Our target was an SCP2 domain-containing protein from the bacterium Parvularcula, possibly just one domain of it: MSSIASSLETAAKESFLAPFAGVLRIECTDDGSSLWIDGREDAVAISEAAPPEVMSRFCLWRGDGQVLRTVLSGQRRLETAMTAGQLKISGDMAVMARLKIRDFE
Our starting binder was a nanobody, a small single-domain antibody, numbered straight along its chain: QVQLVESGGGSVQAGGSLRLSCAASGSISSIFVMAWFRQAPGKGREGVAVIFLKPYVFDAVKGRFTISQDNAKNTLYLQMNSLKPEDTAMYYCAAKLAGQGPFELSSEEAYAYWGQGTQVTVSS

Predicted starting complex, target first:
């Protein structure tokens, strides 16, 4: 059996192509599963387990799997999901200031 | 249909302080993110500070500058302390609309509206 977060891995790999000197955790509220986007090195690494030495220094995206999928696949813009209250962002906001999300337009 | 007007620039000695203001008007309810950028002579615009859920200042000014906003007055502020000669630049206020431009808050391409700029000059 796979988690909802694991089903997002391909879309996440396509959305986060550049490092951003930080760590992003994407948490699916449906089943509590997470996908970790480690942008601390010169290549982005994606895993289901927390990367080493992250401690509590990460940005958190929380939403249900469908919402997260639509954002990561480019079907929906991040801003729209946030304004609708369907995606919540918290934690290390330095990540959001440095992050470059693939522009599907 | 957003207008941004900066004020508060001027000349100070190194170590001094200035407070910049940016008054927003027009369709301000459509603004998703506001930020400060600066441009030194012969260089591109670089991000200085942004408010996205929480204030953030970029590395070059960390510990010295503070960004804040007063929603009742639709005004964005940049408090600039411990100023250095390398802070000399034209400072711009910028606004990003939801759904327009790439999501890359340090990039000028993300922002649809810009003020005219206010000059900050720091002498040694």
């Amino acid at each position: 059996m796979s988690s909802i977060a694991s089903s997002l891995e391909t879309a996440a790999k396509e959305s986060f192509l550049a490092p951003f000197a930080g760590v992003l955790r994407i948490e699916c509220t449906d089943d509590g599963s997470s996908l970790w986007i480690d942008g601390r090195e010169d290549a982005v690494a994606i895993s289901e387990a927390a990367p080493p030495e992250v401690m509590s220094r990460f940005c958190l995206w929380r939403g249900d799997g469908q919402v997260l999928r639509t954002v990561l696949s480019g079907q929906r813009r991040l801003e729209t999901a946030m304004t609708a209250g369907q995606l919540k962002i918290s934690g290390d906001m330095a990540v959001m200031a440095r992050l470059k999300i693939r522009d599907f337009e | 249909q957003v207008q941004l007007v900066e004020s508060g620039g001027g000349s100070v000695q190194a170590g001094g302080s200035l407070r910049l203001s940016c008054a927003a008007s027009g369709s301000i309810s459509s603004i998703f993110v506001m930020a400060w950028f600066r441009q030194a002579p012969g260089k591109g615009r670089e991000g200085v500070a942004v408010i996205f859920l929480k204030p953030y200042v970029f590395d070059a000014v960390k510990g010295r500058f503070t960004i804040s906003q007063d929603n009742a007055k639709n005004t964005l502020y940049l408090q600039m302390n411990s100023l250095k000669p390398e802070d000399t630049a034209m400072y711009y206020c910028a606004a990003k609309l939801a759904g327009q431009g790439p999501f890359e808050l340090s990039s000028e391409e993300a922002y649809a509206y810009w003020g005219q700029g206010t000059q900050v000059t720091v002498s040694s």

The site on the target was mostly helical. Its greasy part was built from Leu78, Met82, Met93, Met96, Ala97 and Leu99, with Ile89 on a neighboring strand. Around that sat charged residues: Glu79 was acidic, while Arg77, Arg98 and Lys100 were basic.

The nanobody met this surface with all three of its binding loops. From the first loop, Phe32 lay against the target's Glu79. From the second, Phe52 and Leu53 covered the methionines and Ile89, Lys54 touched Met93, and Tyr56 and Phe58 reached Ala97, with Tyr56 also hydrogen-bonding to Arg98. From the third, Lys96 formed a salt bridge with Glu79, Gly99 and Gly101 used their backbones to hydrogen-bond to Arg77, and Phe103 sat among Leu78, Met96 and Ile101.

One caution: the structures and the binding effects I describe were all computed by a prediction model; nobody measured them. Each variant was compared with the incumbent, the best design up to that point.

## Asparagine in place of Gln100

In this binder, asparagine in place of Gln100 was predicted to reduce binding, so the incumbent stayed. Gln100, in the third loop, had only grazed the target's Arg77, and the shorter asparagine did the same. The two side chains carry the same chemical group, and the contacts did not explain the drop.

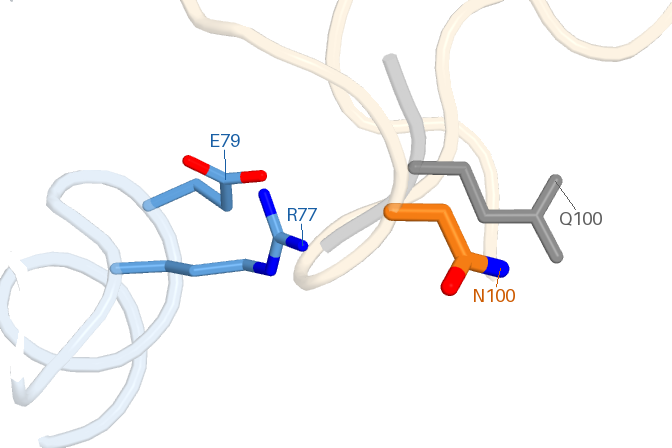
Asparagine in place of Gln100, near the target's Arg77 and Glu79; in this and the other close-ups the old side chain is gray, the new one orange and the target's residues blue. Here and below, any dashes link polar atoms that lie close in one sampled model; a bond that most other predictions lack is treated as absent in the text.

## Threonine in place of Phe52

With threonine in place of Phe52, the target was predicted to be engaged far worse than by the incumbent, which we kept. Phe52, in the second loop, had rested on the target's Met82, Ile89 and Met96. With the swap, the model could no longer place the binder with confidence. Threonine is small and partly polar, so it probably could not cover that greasy patch.

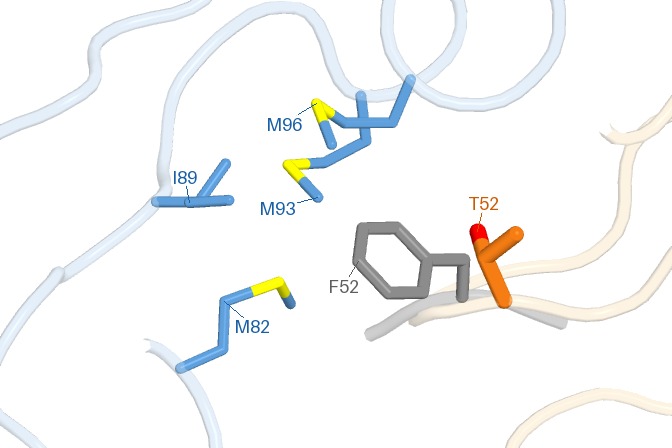
Threonine in place of Phe52, with the target's Met82, Ile89, Met93 and Met96.

## Tyrosine in place of Phe58

The swap of tyrosine for Phe58 seemed to help, by the model's estimate, and this variant became the incumbent. Phe58, late in the second loop, had lain against the target's Ala97. Tyrosine kept that contact, and its side chain added a hydrogen bond to Ala97's backbone. That extra bond, which phenylalanine cannot make, is the likely reason. Elsewhere, the binder's Phe103 also came to touch Glu79.

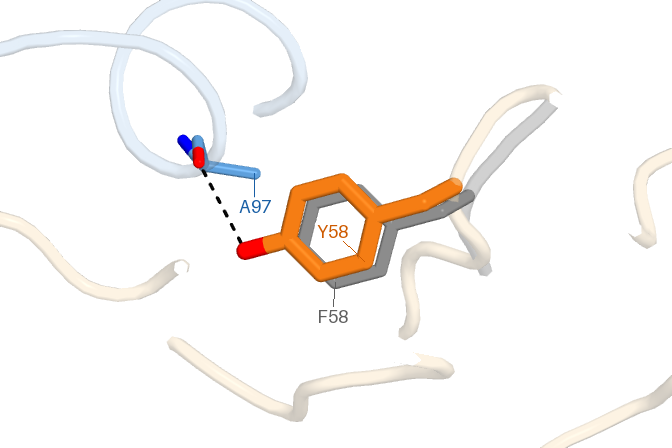
Tyrosine in place of Phe58, beside the target's Ala97.

## Serine in place of Leu105

Serine in place of Leu105, and its predicted consequence for complex formation with the target: a large loss. The incumbent stood. Leu105, in the third loop, had touched the target's Met96, Ala97 and Leu99 only lightly, yet with serine there the model lost its confident placement. Swapping a greasy side chain for a small polar one beside greasy neighbors may be part of it, but such light contacts hardly account for so big a fall.

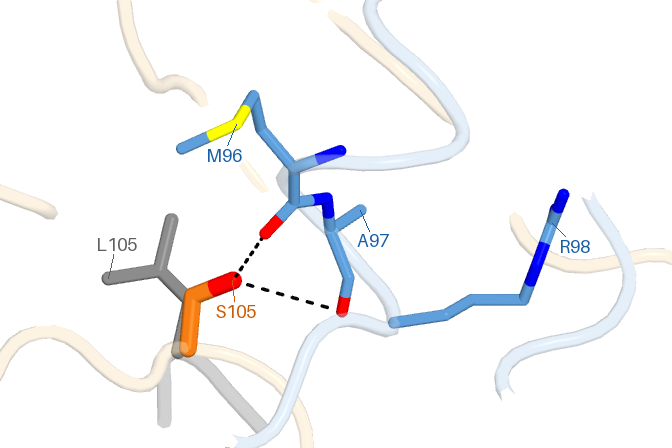
Serine in place of Leu105, with the target's Met96, Ala97 and Arg98.

## Serine in place of Glu109

In this binder, serine in place of Glu109 was predicted to boost binding, and the variant was carried forward. Position 109 lies toward the end of the third loop, and neither the glutamate nor the serine held any steady contact with the target. The swap removed a negative charge, but nothing at the interface told us why that should matter.

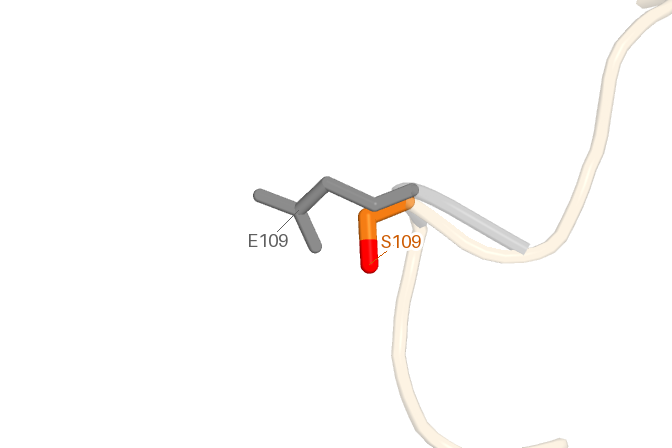
Serine in place of Glu109, with no target residue close enough to be drawn.

## Serine in place of Lys54

With serine in place of Lys54, the target was predicted to be engaged about as well as by the incumbent, so we did not carry the swap forward. Lys54, in the second loop, had leaned on the target's Met93, and serine still did. The lysine's charge had no acidic partner here, which probably made it easy to give up.

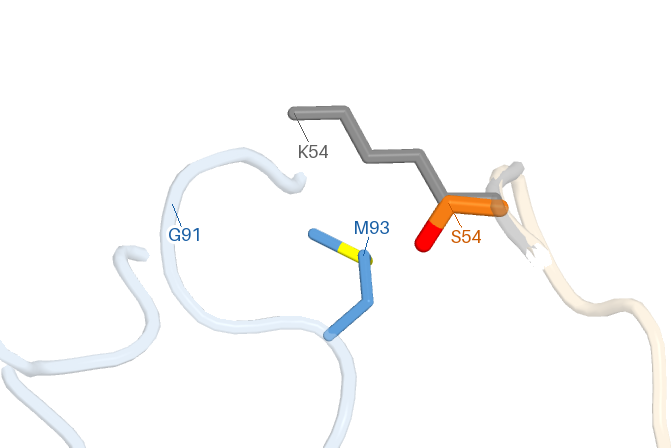
Serine in place of Lys54, with the target's Gly91 and Met93.

## Serine in place of Ala110

The swap of serine for Ala110 seemed to do next to nothing in the model, and the incumbent stayed. This residue is the neighbor of position 109, and it too had no steady contact with the target, before or after. A small side chain had replaced another small one away from the interface, so a flat result was unsurprising.

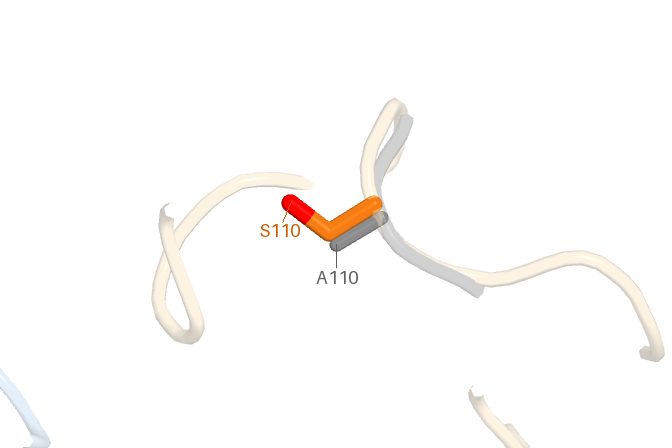
Serine in place of Ala110, with no target residue close enough to be drawn.

## Histidine in place of Leu53

Histidine in place of Leu53, and its predicted consequence for complex formation with the target: a loss. The incumbent was kept. Leu53, in the second loop, had touched the target's Ile89 and Met93; histidine held only Met93. Around it, Phe52 let go of Ile89 but found Met93, Lys54 lost Met93, Tyr56 gained contact with Arg98, and Phe103 lost its backbone hydrogen bond with Ile101. Perhaps a ring simply suited this spot less well than leucine's flexible chain.

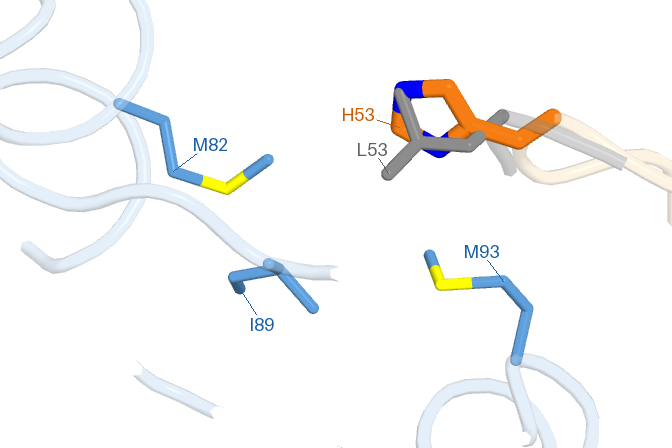
Histidine in place of Leu53, with the target's Met82, Ile89 and Met93.

## Phenylalanine in place of Leu53

In this binder, phenylalanine in place of Leu53 was predicted to reduce binding, and again the incumbent stayed. Phenylalanine touched the target's Met82 and Met93, where leucine had touched Ile89 and Met93. The neighbors Phe52 and Lys54 shifted much as they had with histidine. Since phenylalanine is thoroughly greasy, polarity alone could not explain both results; a poorer fit for a ring might.

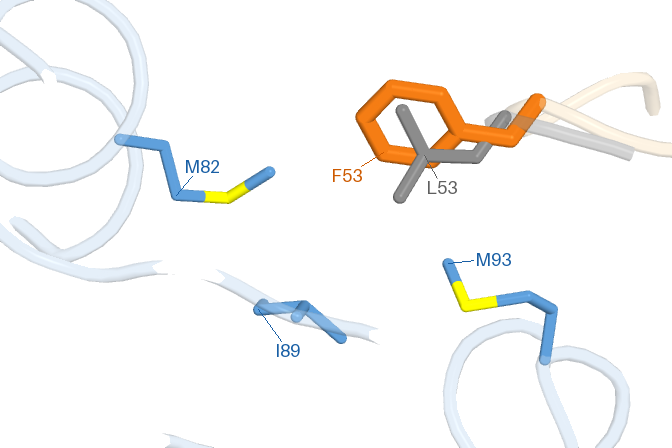
Phenylalanine in place of Leu53, with the target's Met82, Ile89 and Met93.

## Arginine in place of Tyr58

With arginine in place of Tyr58, the target was predicted to be engaged far worse than by the incumbent, which we retained. Tyr58 had been lying against the target's Ala97 and hydrogen-bonding to its backbone. With arginine, no confident placement remained. Ala97 sits next to the basic Arg98, so another positive charge was probably unwelcome.

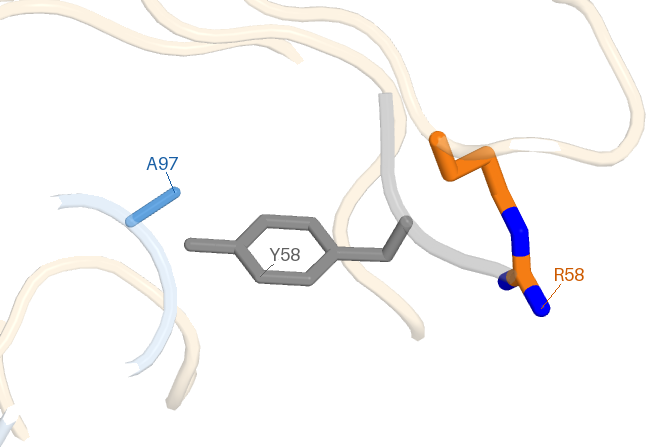
Arginine in place of Tyr58, beside the target's Ala97.

## Glutamine in place of Gly101

The swap of glutamine for Gly101 seemed to hurt badly, according to the model, and the incumbent stood. Gly101, in the third loop, had made a backbone hydrogen bond to the target's Arg77. With glutamine, the confident placement was gone. Glycine has no side chain and an unusually flexible backbone, and the loop may have depended on one or both.

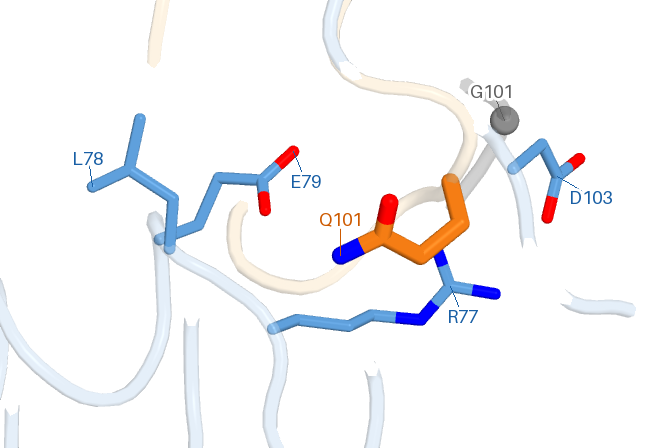
Glutamine in place of Gly101, laid onto the earlier design's pose, with the target's Arg77, Leu78, Glu79 and Asp103.

## Isoleucine in place of Tyr56

Isoleucine in place of Tyr56, and its predicted consequence for complex formation with the target: a large loss. We kept the incumbent. Tyr56, in the second loop, had touched the target's Ala94 and Ala97 and hydrogen-bonded to Arg98. Isoleucine kept both alanines and added Met93, but its side chain cannot hydrogen-bond, and the loss of that link is the likeliest reason. Phe32 also lost touch with Met82, while Leu105 gained contact with Ala97.

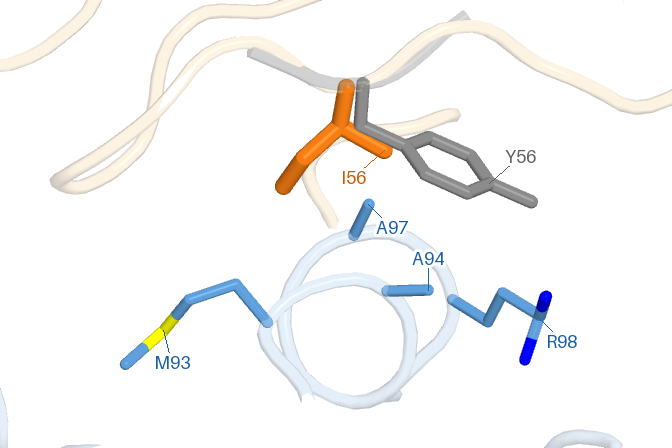
Isoleucine in place of Tyr56, with the target's Met93, Ala94, Ala97 and Arg98.

## Arginine in place of Lys96

In this binder, arginine in place of Lys96 was predicted to boost binding, and the variant became the incumbent. Lys96, at the start of the third loop, had formed a salt bridge with the target's Glu79, and arginine kept it. Gly99 gained a backbone hydrogen bond to Glu79, while Gly101 lost its own to Arg77, and Phe52 traded Ile89 for Met93. Arginine's broader charged group may simply have suited Glu79 better.

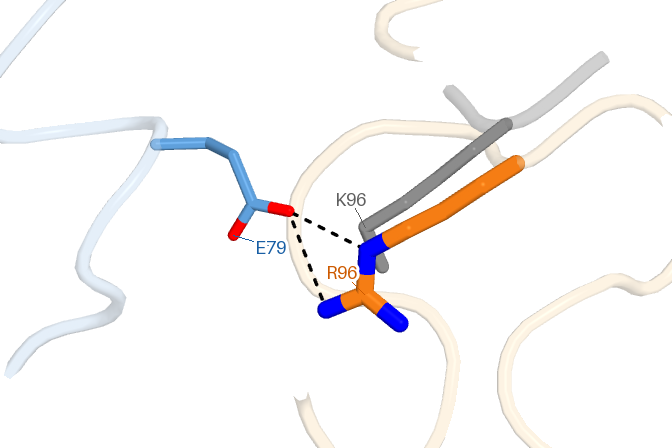
Arginine in place of Lys96, facing the target's Glu79.

## Glycine in place of Phe32

With glycine in place of Phe32, the target was predicted to be engaged worse than by the incumbent, which stayed. Phe32, in the first loop, had rested on the target's Glu79 and Met82. Glycine made no steady contact with either, presumably because it has no side chain to offer.

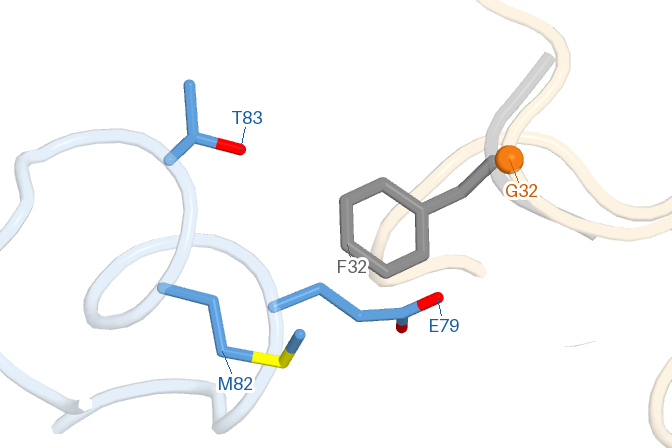
Glycine in place of Phe32, with the target's Glu79, Met82 and Thr83.

## Serine in place of Lys54, on the newer incumbent

The swap of serine for Lys54, now tried alongside Arg96, seemed to change little in the model, and the incumbent was kept. Serine touched the target's Met93 just as lysine had, though Phe52 lost its own contact with that methionine. As before, the lysine's charge appeared to contribute little.

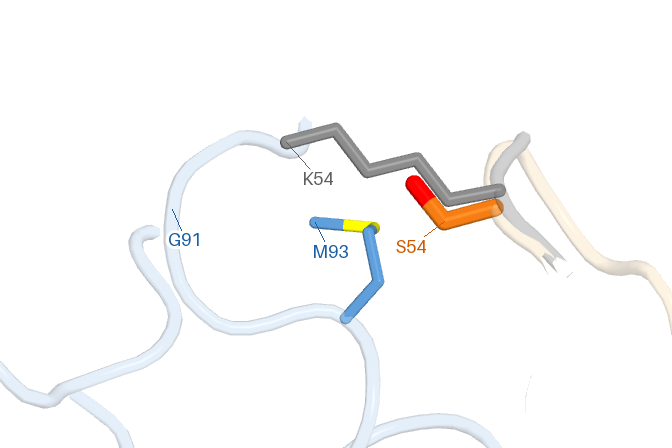
Serine in place of Lys54 on the newer incumbent, with the target's Gly91 and Met93.

## Valine in place of Tyr58

Valine in place of Tyr58, and its predicted consequence for complex formation with the target: a loss. The incumbent stood. Valine made no steady contact, so both the packing on the target's Ala97 and the hydrogen bond to its backbone disappeared. Tyr56 also lost its hydrogen bond to Arg98, and Phe52 its contact with Met93. Valine is smaller and cannot hydrogen-bond through its side chain, which probably explains much of this.

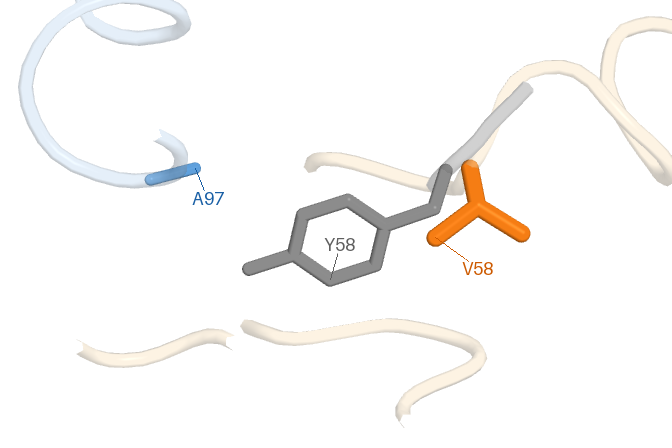
Valine in place of Tyr58, beside the target's Ala97.

## The design we ended with

The best design overall was the arginine-96 variant, which also carried Tyr58 and Ser109. It was predicted to bind far better than the starting nanobody, and the model was confident of its interface: QVQLVESGGGSVQAGGSLRLSCAASGSISSIFVMAWFRQAPGKGREGVAVIFLKPYVYDAVKGRFTISQDNAKNTLYLQMNSLKPEDTAMYYCAARLAGQGPFELSSESAYAYWGQGTQVTVSS

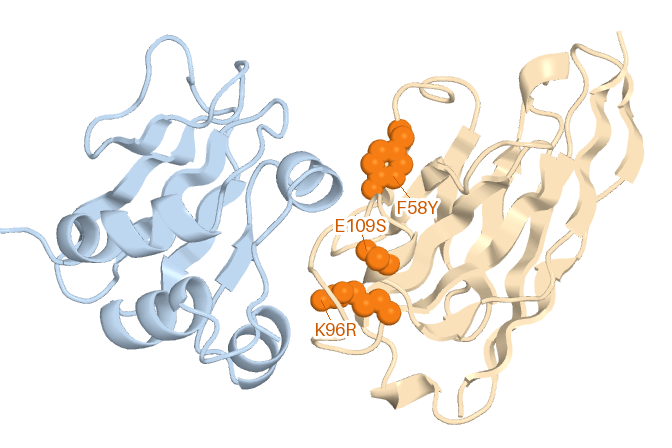
The whole final complex, target in pale blue and binder in pale orange, with the side chains that differ from the start as orange spheres.

## What this target wants from a binder

The predictions favored a greasy second loop over the target's methionines. Position 52 wanted a large greasy side chain such as phenylalanine, not threonine. Position 53 favored leucine over both rings tried; keeping Ile89 covered was not essential, since the final design did without it.

Near Ala97 and Arg98, the predictions favored tyrosines that pack and hydrogen-bond at once. At 58, tyrosine surpassed phenylalanine, valine and arginine; at 56, it surpassed isoleucine. Extra positive charge at 58 looked best avoided.

Opposite Glu79, position 96 wanted a positive charge, with arginine favored over lysine, and Phe32 was worth keeping. In the third loop, Gly101 and Leu105 were best left alone, though Gly101's hydrogen bond to Arg77 was itself dispensable. Phe103 made many contacts but was never tested.

Position 54 tolerated serine, as did 110. The preferences for serine at 109 and glutamine at 100 remained unexplained, so I would carry those two to another binder with caution.